# Self-Test: Reading a Binder Interface on an ABM Domain

One arginine stands out on this target. It sits on a helix, and a glutamate of the binder faces it with the opposite charge, while much of the surrounding site is methionine, phenylalanine, isoleucine and other nonpolar side chains. The target is an ABM domain-containing protein from Actinomycetota, and the binder is a minibinder of 87 residues. Every structure here, and every gain, loss or tie, is a computational estimate, not a measurement.

Target sequence: MPFARVVSFEGVSKDRMDEMNREMESGEPPEGFPPSELVALHDAEAEKSLVIIIFETEDDYKRGDEILDAMPAGDTPGRRTSVAKYNVAARMKS

Starting binder sequence: GEEERRELRDRLAARVAGSTGLDPADRERVMRIIELVAKEVVEALRNGEVEEAKRFLYMIKKAYLFEYPRLARALSTLYRAVMEELD

Predicted structure:
């Protein structure tokens, strides 16, 4: 059962998001990594973003969450305001 | 075995430790995370879960770009090191 780790940020300027997007495009994704497994959403006017990571199993979520939370939040490009766990109730695939 | 896995983790961690641009305090925190990630990746590789290990490492690397950019750079080095070990 898939779970989503949803992280909210404030203070994320357009310039910072553009820089992060350029870095996101570096490197080759492994075979079978669907684009929807990591989605970054940005409201440039409000300077807010959401980063959604979908883990295919709860065990993968727990491992990922432990690793991602081990670093203090003070080094983020903006200010992290929340971290939330969701069950993925529906996901469109073709 | 277990000794081979430990040597692989240490080799991977050593390659990341040679990265530049980190202050001493940040370096220590970054290396603790790198060792956790390397441990998970090496365990998955031992279990024959090669594609799962690659996807996990890539996802963690990209997630840290948004949460901890300096760590994301170190994870890029780890990613390359793992891919070289698989060649």
């Amino acid at each position: 059962m898939p779970f989503a780790r949803v992280v909210s940020f404030e203070g994320v300027s357009k310039d910072r998001m553009d820089e992060m997007n350029r870095e996101m495009e570096s490197g080759e994704p492994p075979e079978g990594f669907p684009p929807s497994e990591l989605v970054a959403l940005h409201d440039a006017e409000a300077e807010k973003s959401l980063v959604i990571i979908i883990f295919e199993t709860e065990d993968d979520y727990k491992r990922g969450d432990e690793i991602l939370d081990a670093m203090p939040a003070g080094d983020t490009p903006g200010r992290r305001t929340s971290v939330a766990k969701y069950n993925v109730a529906a996901r469109m695939k073709s | 075995g277990e000794e081979e896995r430990r040597e692989l983790r240490d080799r991977l961690a050593a390659r990341v430790a040679g990265s530049t641009g980190l202050d001493p305090a940040d370096r220590e925190r970054v290396m603790r995370i790198i060792e956790l990630v390397a441990k998970e990746v090496v365990e998955a590789l031992r279990n024959g879960e090669v594609e799962e290990a690659k996807r996990f490492l890539y996802m963690i690397k990209k997630a840290y770009l948004f949460e901890y950019p300096r760590l994301a750079r170190a994870l890029s080095t780890l990613y390359r090191a793992v891919m070289e070990e698989l060649d």

That arginine is the target's R63, and its partner is the binder's E40. The binder's helix 3 lies across the middle of the site, with helix 2 on one side near the target's I67 and A70, and helix 4 following a short loop near M71. In each trial, substitutions are made in the parent sequence, the best design so far. Try to answer before reading the result.

## Trial 1: F66Y and L71F

Thinking about F66Y plus L71F for the binder. Worth it? F66, on helix 3, packs against the target's M17, M20, M24, A40 and V51. L71, on helix 4, has no steady target contact.

Result: Probably, yes. A gain in binding is predicted, and both substitutions enter the parent sequence. Y66 keeps the three methionines and A40, gives up V51, and hydrogen-bonds to the target's N21. F71 now packs on M71 and D75. A likely reason is that tyrosine stays aromatic while adding a polar group that N21 can satisfy, but the pair is tested together, so neither change earns the credit alone.

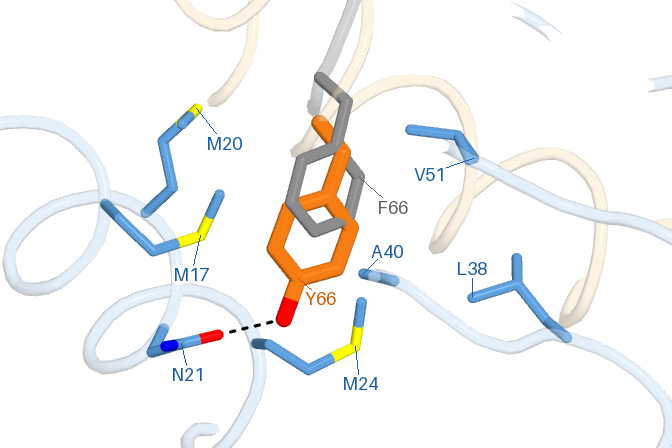
Close-up of F66Y, with the old side chain in gray, the new one in orange and target residues including M17, M20, N21 and M24 in blue. These views use one predicted model apiece and draw its polar contacts as dashes; the text counts only contacts that most of the models share.

## Trial 2: Y68H

Is the Y68H variant predicted to bind the target less or more avidly than the parent sequence? Y68 sits in the loop before helix 4. Its side chain hydrogen-bonds to the backbone of the target's L68 and M71 and to R80, and it packs on M71, D75 and T76.

Result: More avidly, by prediction, so H68 joins the parent sequence. Yet H68 makes fewer contacts: it keeps the backbone hydrogen bond at L68 and the packing on M71. Elsewhere, the binder's R55 gains P30, Y64 gains M71 and L65 gains M20. The contacts at position 68 itself do not explain the gain.

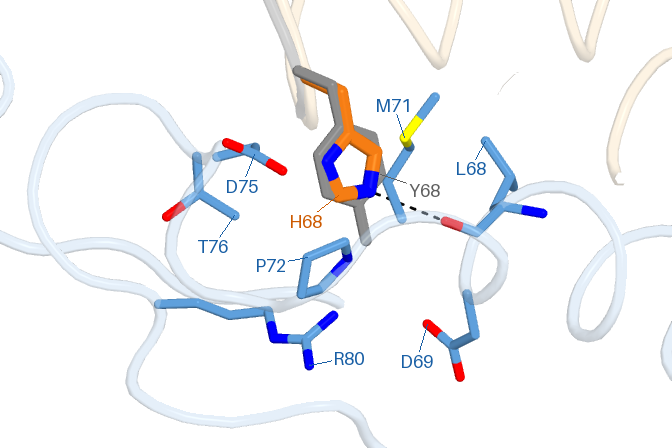
Close-up of Y68H, with target residues including L68, M71, D75 and R80.

## Trial 3: K61F

Does the K61F substitution tend to improve or spoil predicted binding to the target? K61, on helix 3, comes only loosely near the target's S26.

Result: It tends to spoil it, according to the prediction, and K61 stays. F61 finds no steady contact at all. Further off, the binder's M59 loses L38, L65 loses M20, and H68 loses its hydrogen bond to the backbone of L68. Perhaps a charged side chain suits this edge better than a nonpolar ring with nothing to cover.

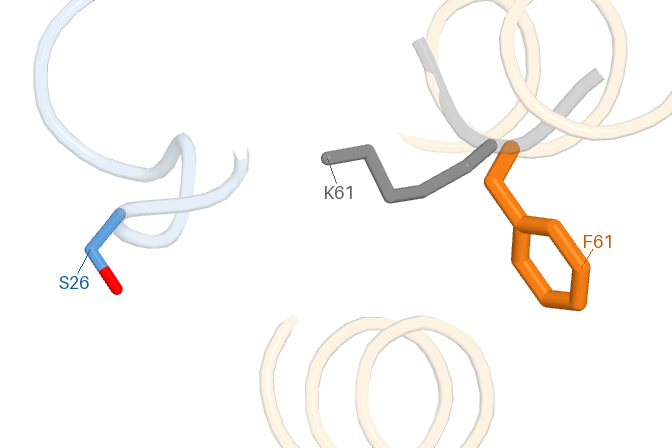
Close-up of K61F beside the target's S26.

## Trial 4: R55K, F56L, Y66F and M83Q

Is this set of four likely to strengthen predicted binding? On helix 3, R55 packs on the target's P30, G32 and F33; F56 packs on F55, D60, R63, G64 and I67; and Y66 holds M17, M20, M24 and A40 with a hydrogen bond to N21. M83, on helix 4, has no steady contact.

Result: No, the prediction is that it weakens binding, and the parent sequence is unchanged. K55 keeps F33 and hydrogen-bonds to the backbone of G32. L56 retains only F55 and R63. F66 gains L38 but loses the N21 hydrogen bond, and Q83 still touches nothing steadily. The smaller, non-aromatic L56 may cover less of the target, though the set does not show which change matters most.

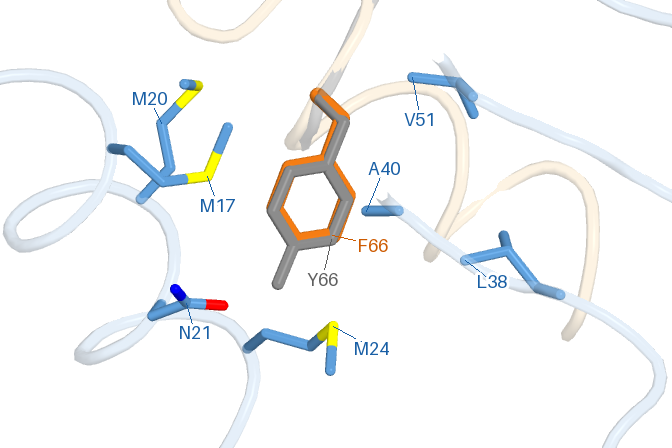
Close-up of Y66F, with target residues including M17, M20, N21 and M24.

## Trial 5: R29Y, I33V, K62L and R73P

Does this set cost us anything in predicted binding to the target? On helix 2, R29 packs on the target's M71 and P72, and I33 packs on M71. On helix 3, K62 packs on M24 and hydrogen-bonds to its backbone. On helix 4, R73 forms a salt bridge with E23.

Result: No, it is predicted to gain binding, and all four enter the parent sequence. Y29 packs on the same two residues as R29. V33 sits loosely near I67, A70 and M71, L62 loosely near M24, F33 and L38, and P73 makes no steady contact. The binder's H68 gains a hydrogen bond to the backbone of D75 and F71 gains P72, while A63 loses I53. An aromatic ring may suit M71 and P72 better than a charge does, but the four changes are not separated.

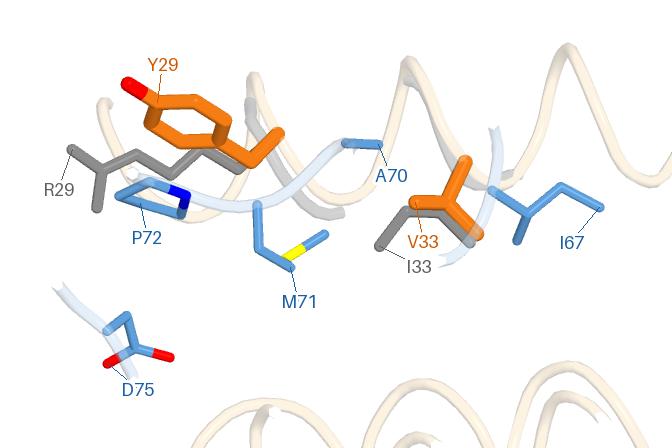
Close-up of R29Y and I33V, with target residues including I67, A70, M71 and P72.

## Trial 6: V33S and Y79F

Thinking about V33S with Y79F for the binder. Worth it? V33, on helix 2, lies loosely near the target's I67, A70 and M71. Y79, on helix 4, lightly approaches P30.

Result: Probably not; binding is predicted to fall sharply, and the parent sequence stands. S33 remains loosely near the same three residues, while F79 loses its contact. The binder's L62, A63 and Y66 gain M24, I53 and V51, but M59 loses L38, P69 loses P77, and H68 loses its hydrogen bond to the backbone of D75. A polar serine beside nonpolar residues is a plausible part of the cost, though Y79F may share in it.

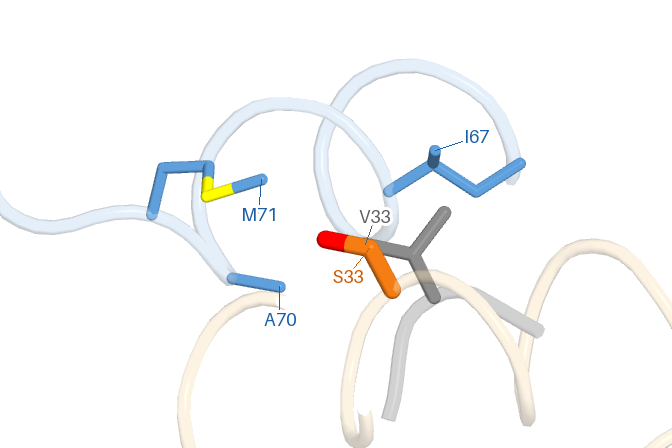
Close-up of V33S, with the target's I67, A70 and M71.

## Trial 7: L36Y and Y66S

Is the variant with L36Y and Y66S predicted to bind the target less or more avidly than the parent sequence? L36, on helix 2, packs on the target's E66 and I67. Y66, on helix 3, packs on M17, M20, M24 and A40 and hydrogen-bonds to N21.

Result: Less avidly, by a wide predicted margin, so neither is kept. The model cannot place this variant on the target with confidence, so there are no new contacts to trust. Serine may simply be too small to replace tyrosine among the methionines, but L36Y is not ruled out as a cause.

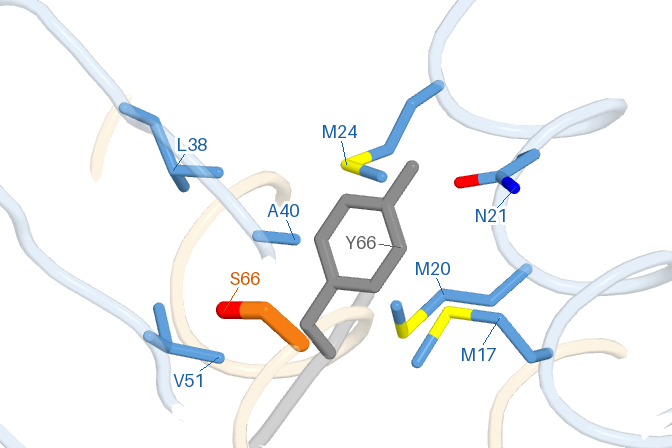
Close-up of Y66S, with target residues including M17, M20, N21 and M24.

## Trial 8: A72Y

Does the A72Y substitution tend to improve or spoil predicted binding? A72, on helix 4, has no steady contact with the target.

Result: It tends to improve it, by prediction, and Y72 enters the parent sequence. Y72 comes loosely near the target's E23, M24 and E25. The binder's V33 now packs on M71, while R70 no longer packs on D75. The larger side chain can reach a surface that alanine cannot, although such light contacts explain the gain only in part.

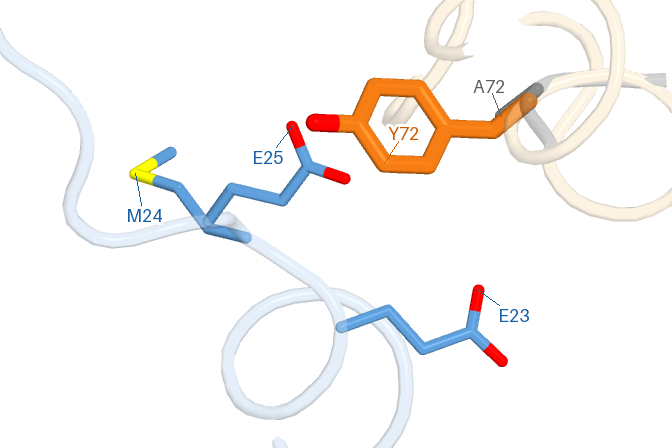
Close-up of A72Y, with the target's E23, M24 and E25.

## Trial 9: H68Y

Is H68Y likely to strengthen predicted binding? H68, in the loop, packs on the target's M71 and hydrogen-bonds to the backbone of L68 and D75.

Result: No, the prediction is that it weakens binding, and H68 stays. Y68 keeps L68 and M71, adds packing on T76 and a hydrogen bond to R80, but loses the one to D75. More partners do not bring a better prediction here, so the contacts do not explain the result.

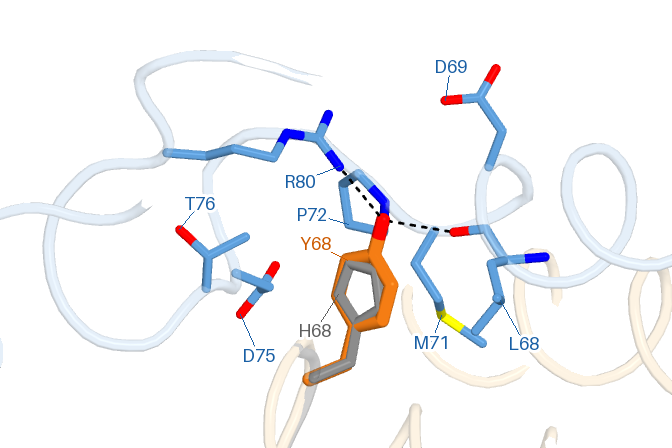
Close-up of H68Y, with target residues including L68, M71, D75 and R80.

## Trial 10: I60E

Does I60E cost us anything in predicted binding to the target? I60, on helix 3, packs on the target's F55, G64, I67 and L68.

Result: Yes, a large loss of binding is predicted, and I60 stays. E60 keeps G64 and L68 but loses F55 and I67. The binder's R70 regains D75, while H68 loses its hydrogen bond to the backbone of L68. The likely reason is a negative charge placed in a largely nonpolar pocket.

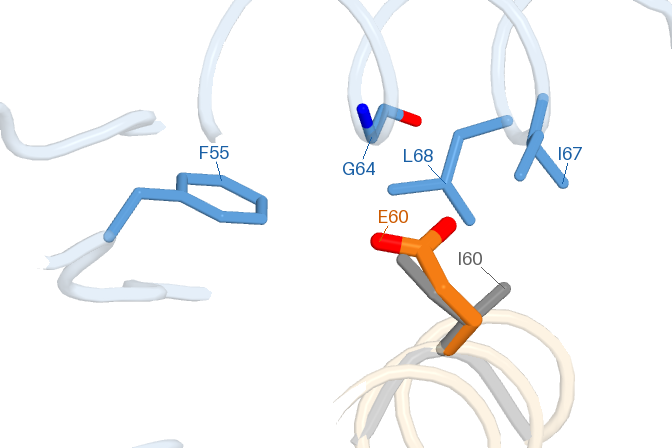
Close-up of I60E, with the target's F55, G64, I67 and L68.

## Trial 11: Y58P, L62Y, L65Y and Y79F

Thinking about these four for the binder. Worth it? On helix 3, Y58 packs on the target's P29, P30 and F33; L62 lies loosely near M24, F33 and L38; and L65 packs on M20 and M24. Y79, on helix 4, lightly approaches P30.

Result: Probably not; binding is predicted to fall steeply, and the parent sequence stands. Y62 packs on M24, and Y65 packs on M20, N21 and M24 with hydrogen bonds to their backbone. But P58 and F79 touch nothing steadily, and the binder's R55 loses P30, G32 and its hydrogen bond to the backbone of E31. Losing the aromatic ring of Y58 may outweigh the gains, though the set cannot prove it.

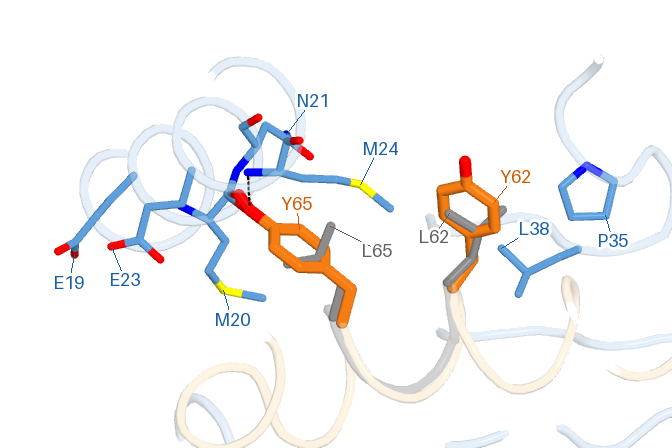
Close-up of L65Y and L62Y, with target residues including M20, N21, M24 and L38.

## Trial 12: Y66L and E67Y

Is the variant with Y66L and E67Y predicted to bind the target less or more avidly than the parent sequence? Y66 packs on the target's M17, M20, M24 and A40 and hydrogen-bonds to N21. Its helix 3 neighbor E67 forms a salt bridge with the target's R5 and packs on V7, F9 and V51.

Result: Less avidly, and by a large predicted margin; neither is kept. L66 trades M17 and N21 for L38 and V51. Y67 keeps its packing, adds L68, and hydrogen-bonds to R5. The binder's I60 loses F55 and I67. Replacing a negative charge opposite R5 with a neutral group may hurt, but Y66L changes at the same time.

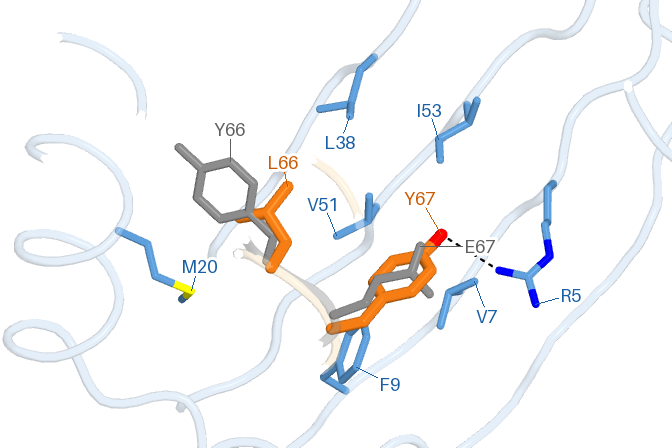
Close-up of E67Y and Y66L, with target residues including R5, V7, F9 and M20.

## Trial 13: I60M

Does the I60M substitution tend to improve or spoil predicted binding? I60 packs on the target's F55, G64, I67 and L68.

Result: It seems to do neither, by prediction, and the parent sequence keeps I60. M60 packs on the same four residues. Both side chains are nonpolar and of similar bulk, which fits the tie.

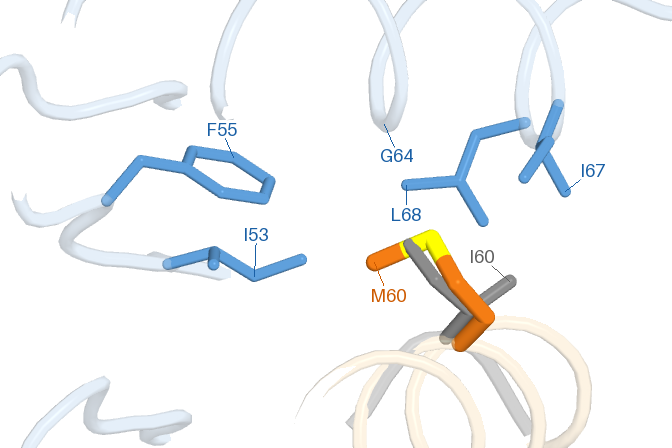
Close-up of I60M, with target residues including F55, G64, I67 and L68.

## Trial 14: Y29M, R55H, F56M and I60R

Is this set likely to strengthen predicted binding? Y29, on helix 2, packs on the target's M71 and P72. On helix 3, R55 packs on P30, G32 and F33 and hydrogen-bonds to the backbone of E31; F56 packs on F55, D60, R63, G64 and I67; and I60 packs on F55, G64, I67 and L68.

Result: No, the prediction is that it weakens binding greatly, and the parent sequence stands. No reliable placement emerges from the model, so new contacts cannot be read. A positive charge at position 60, among nonpolar residues, is one plausible fault among four changes.

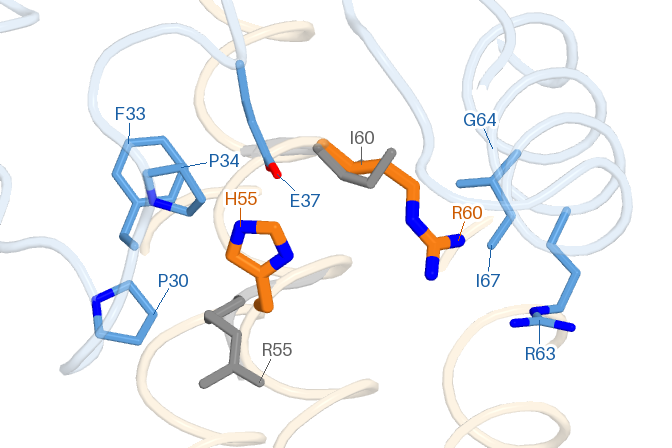
Close-up of R55H and I60R, with target residues including P30, F33, R63 and I67.

## Trial 15: R5I, Y29K, I60V and Y66F

Does this set cost us anything in predicted binding? The binder's own R5, on helix 1, has no steady contact. Y29 packs on the target's M71 and P72, I60 on F55, G64, I67 and L68, and Y66 on M17, M20, M24 and A40, with a hydrogen bond to N21.

Result: Yes, a loss of binding is predicted, and nothing is carried forward. I5 still touches nothing steadily, and K29 keeps both its partners. V60 holds only I67. F66 gains L38 and V51 but loses M17 and N21. The smaller valine may fill its pocket less well, though the combination leaves the cause open.

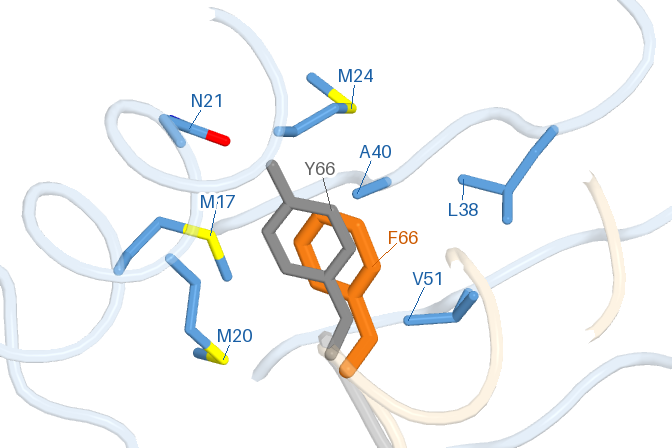
Close-up of Y66F, with target residues including M17, M20, N21 and V51.

## Trial 16: Y66I

Thinking about Y66I for the binder. Worth it? Y66 packs on the target's M17, M20, M24 and A40 and hydrogen-bonds to N21.

Result: Probably not; binding is predicted to fall, and Y66 stays. I66 keeps M20 and gains F9 and V51, but loses its other partners. The binder's K54 gains P30 and E67 gains a salt bridge with R80, while I60 loses F55 and I67. Isoleucine has neither the ring nor the polar group of tyrosine, which probably accounts for the lost partners.

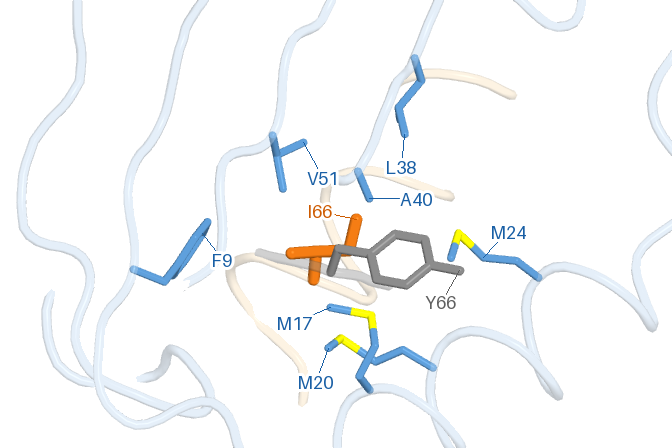
Close-up of Y66I, with target residues including F9, M17, M20 and M24.

## What This Target Wants from a Binder

The best design is the parent sequence as it stands after trial 8. It carries R29Y, I33V, K62L, F66Y, Y68H, L71F, A72Y and R73P, and is predicted to bind far better than the start.

Final binder sequence: GEEERRELRDRLAARVAGSTGLDPADREYVMRVIELVAKEVVEALRNGEVEEAKRFLYMIKLAYLYEHPRFYPALSTLYRAVMEELD

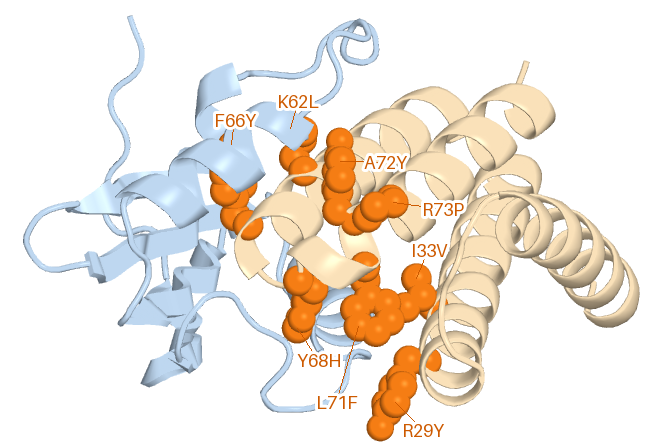
The whole final complex, with the target in pale blue, the binder in pale orange and the side chains that differ from the start as orange spheres.

The predictions favor a mostly nonpolar helix 3 with a few well-placed polar groups. At position 66, they favor tyrosine, which covers the target's methionines and reaches N21. Isoleucine does worse alone, and phenylalanine, leucine and serine replace it only in sets that lose. At position 60, they favor an uncharged, nonpolar side chain of good size: isoleucine and methionine tie, glutamate alone is very costly, and arginine and valine fall within losing sets.

Histidine is favored over tyrosine at position 68 in both directions of testing, though the contacts do not say why. Tyrosine is favored over alanine at 72, and lysine over phenylalanine at 61.

Other advice is more tentative. Tyrosine at 29 and a nonpolar residue at 33 suit the patch around M71, but every test there comes in a set. Aromatic side chains at 56 and 58 and glutamate at 67, opposite the target's R5, look worth keeping for the same guarded reason. E40, opposite R63, is never varied, so its value rests on its contacts alone.

What the predictions advise avoiding, then, is charge in the pocket around F55 and I67, small or purely nonpolar replacements for Y66, and the assumption that more contacts must mean stronger predicted binding.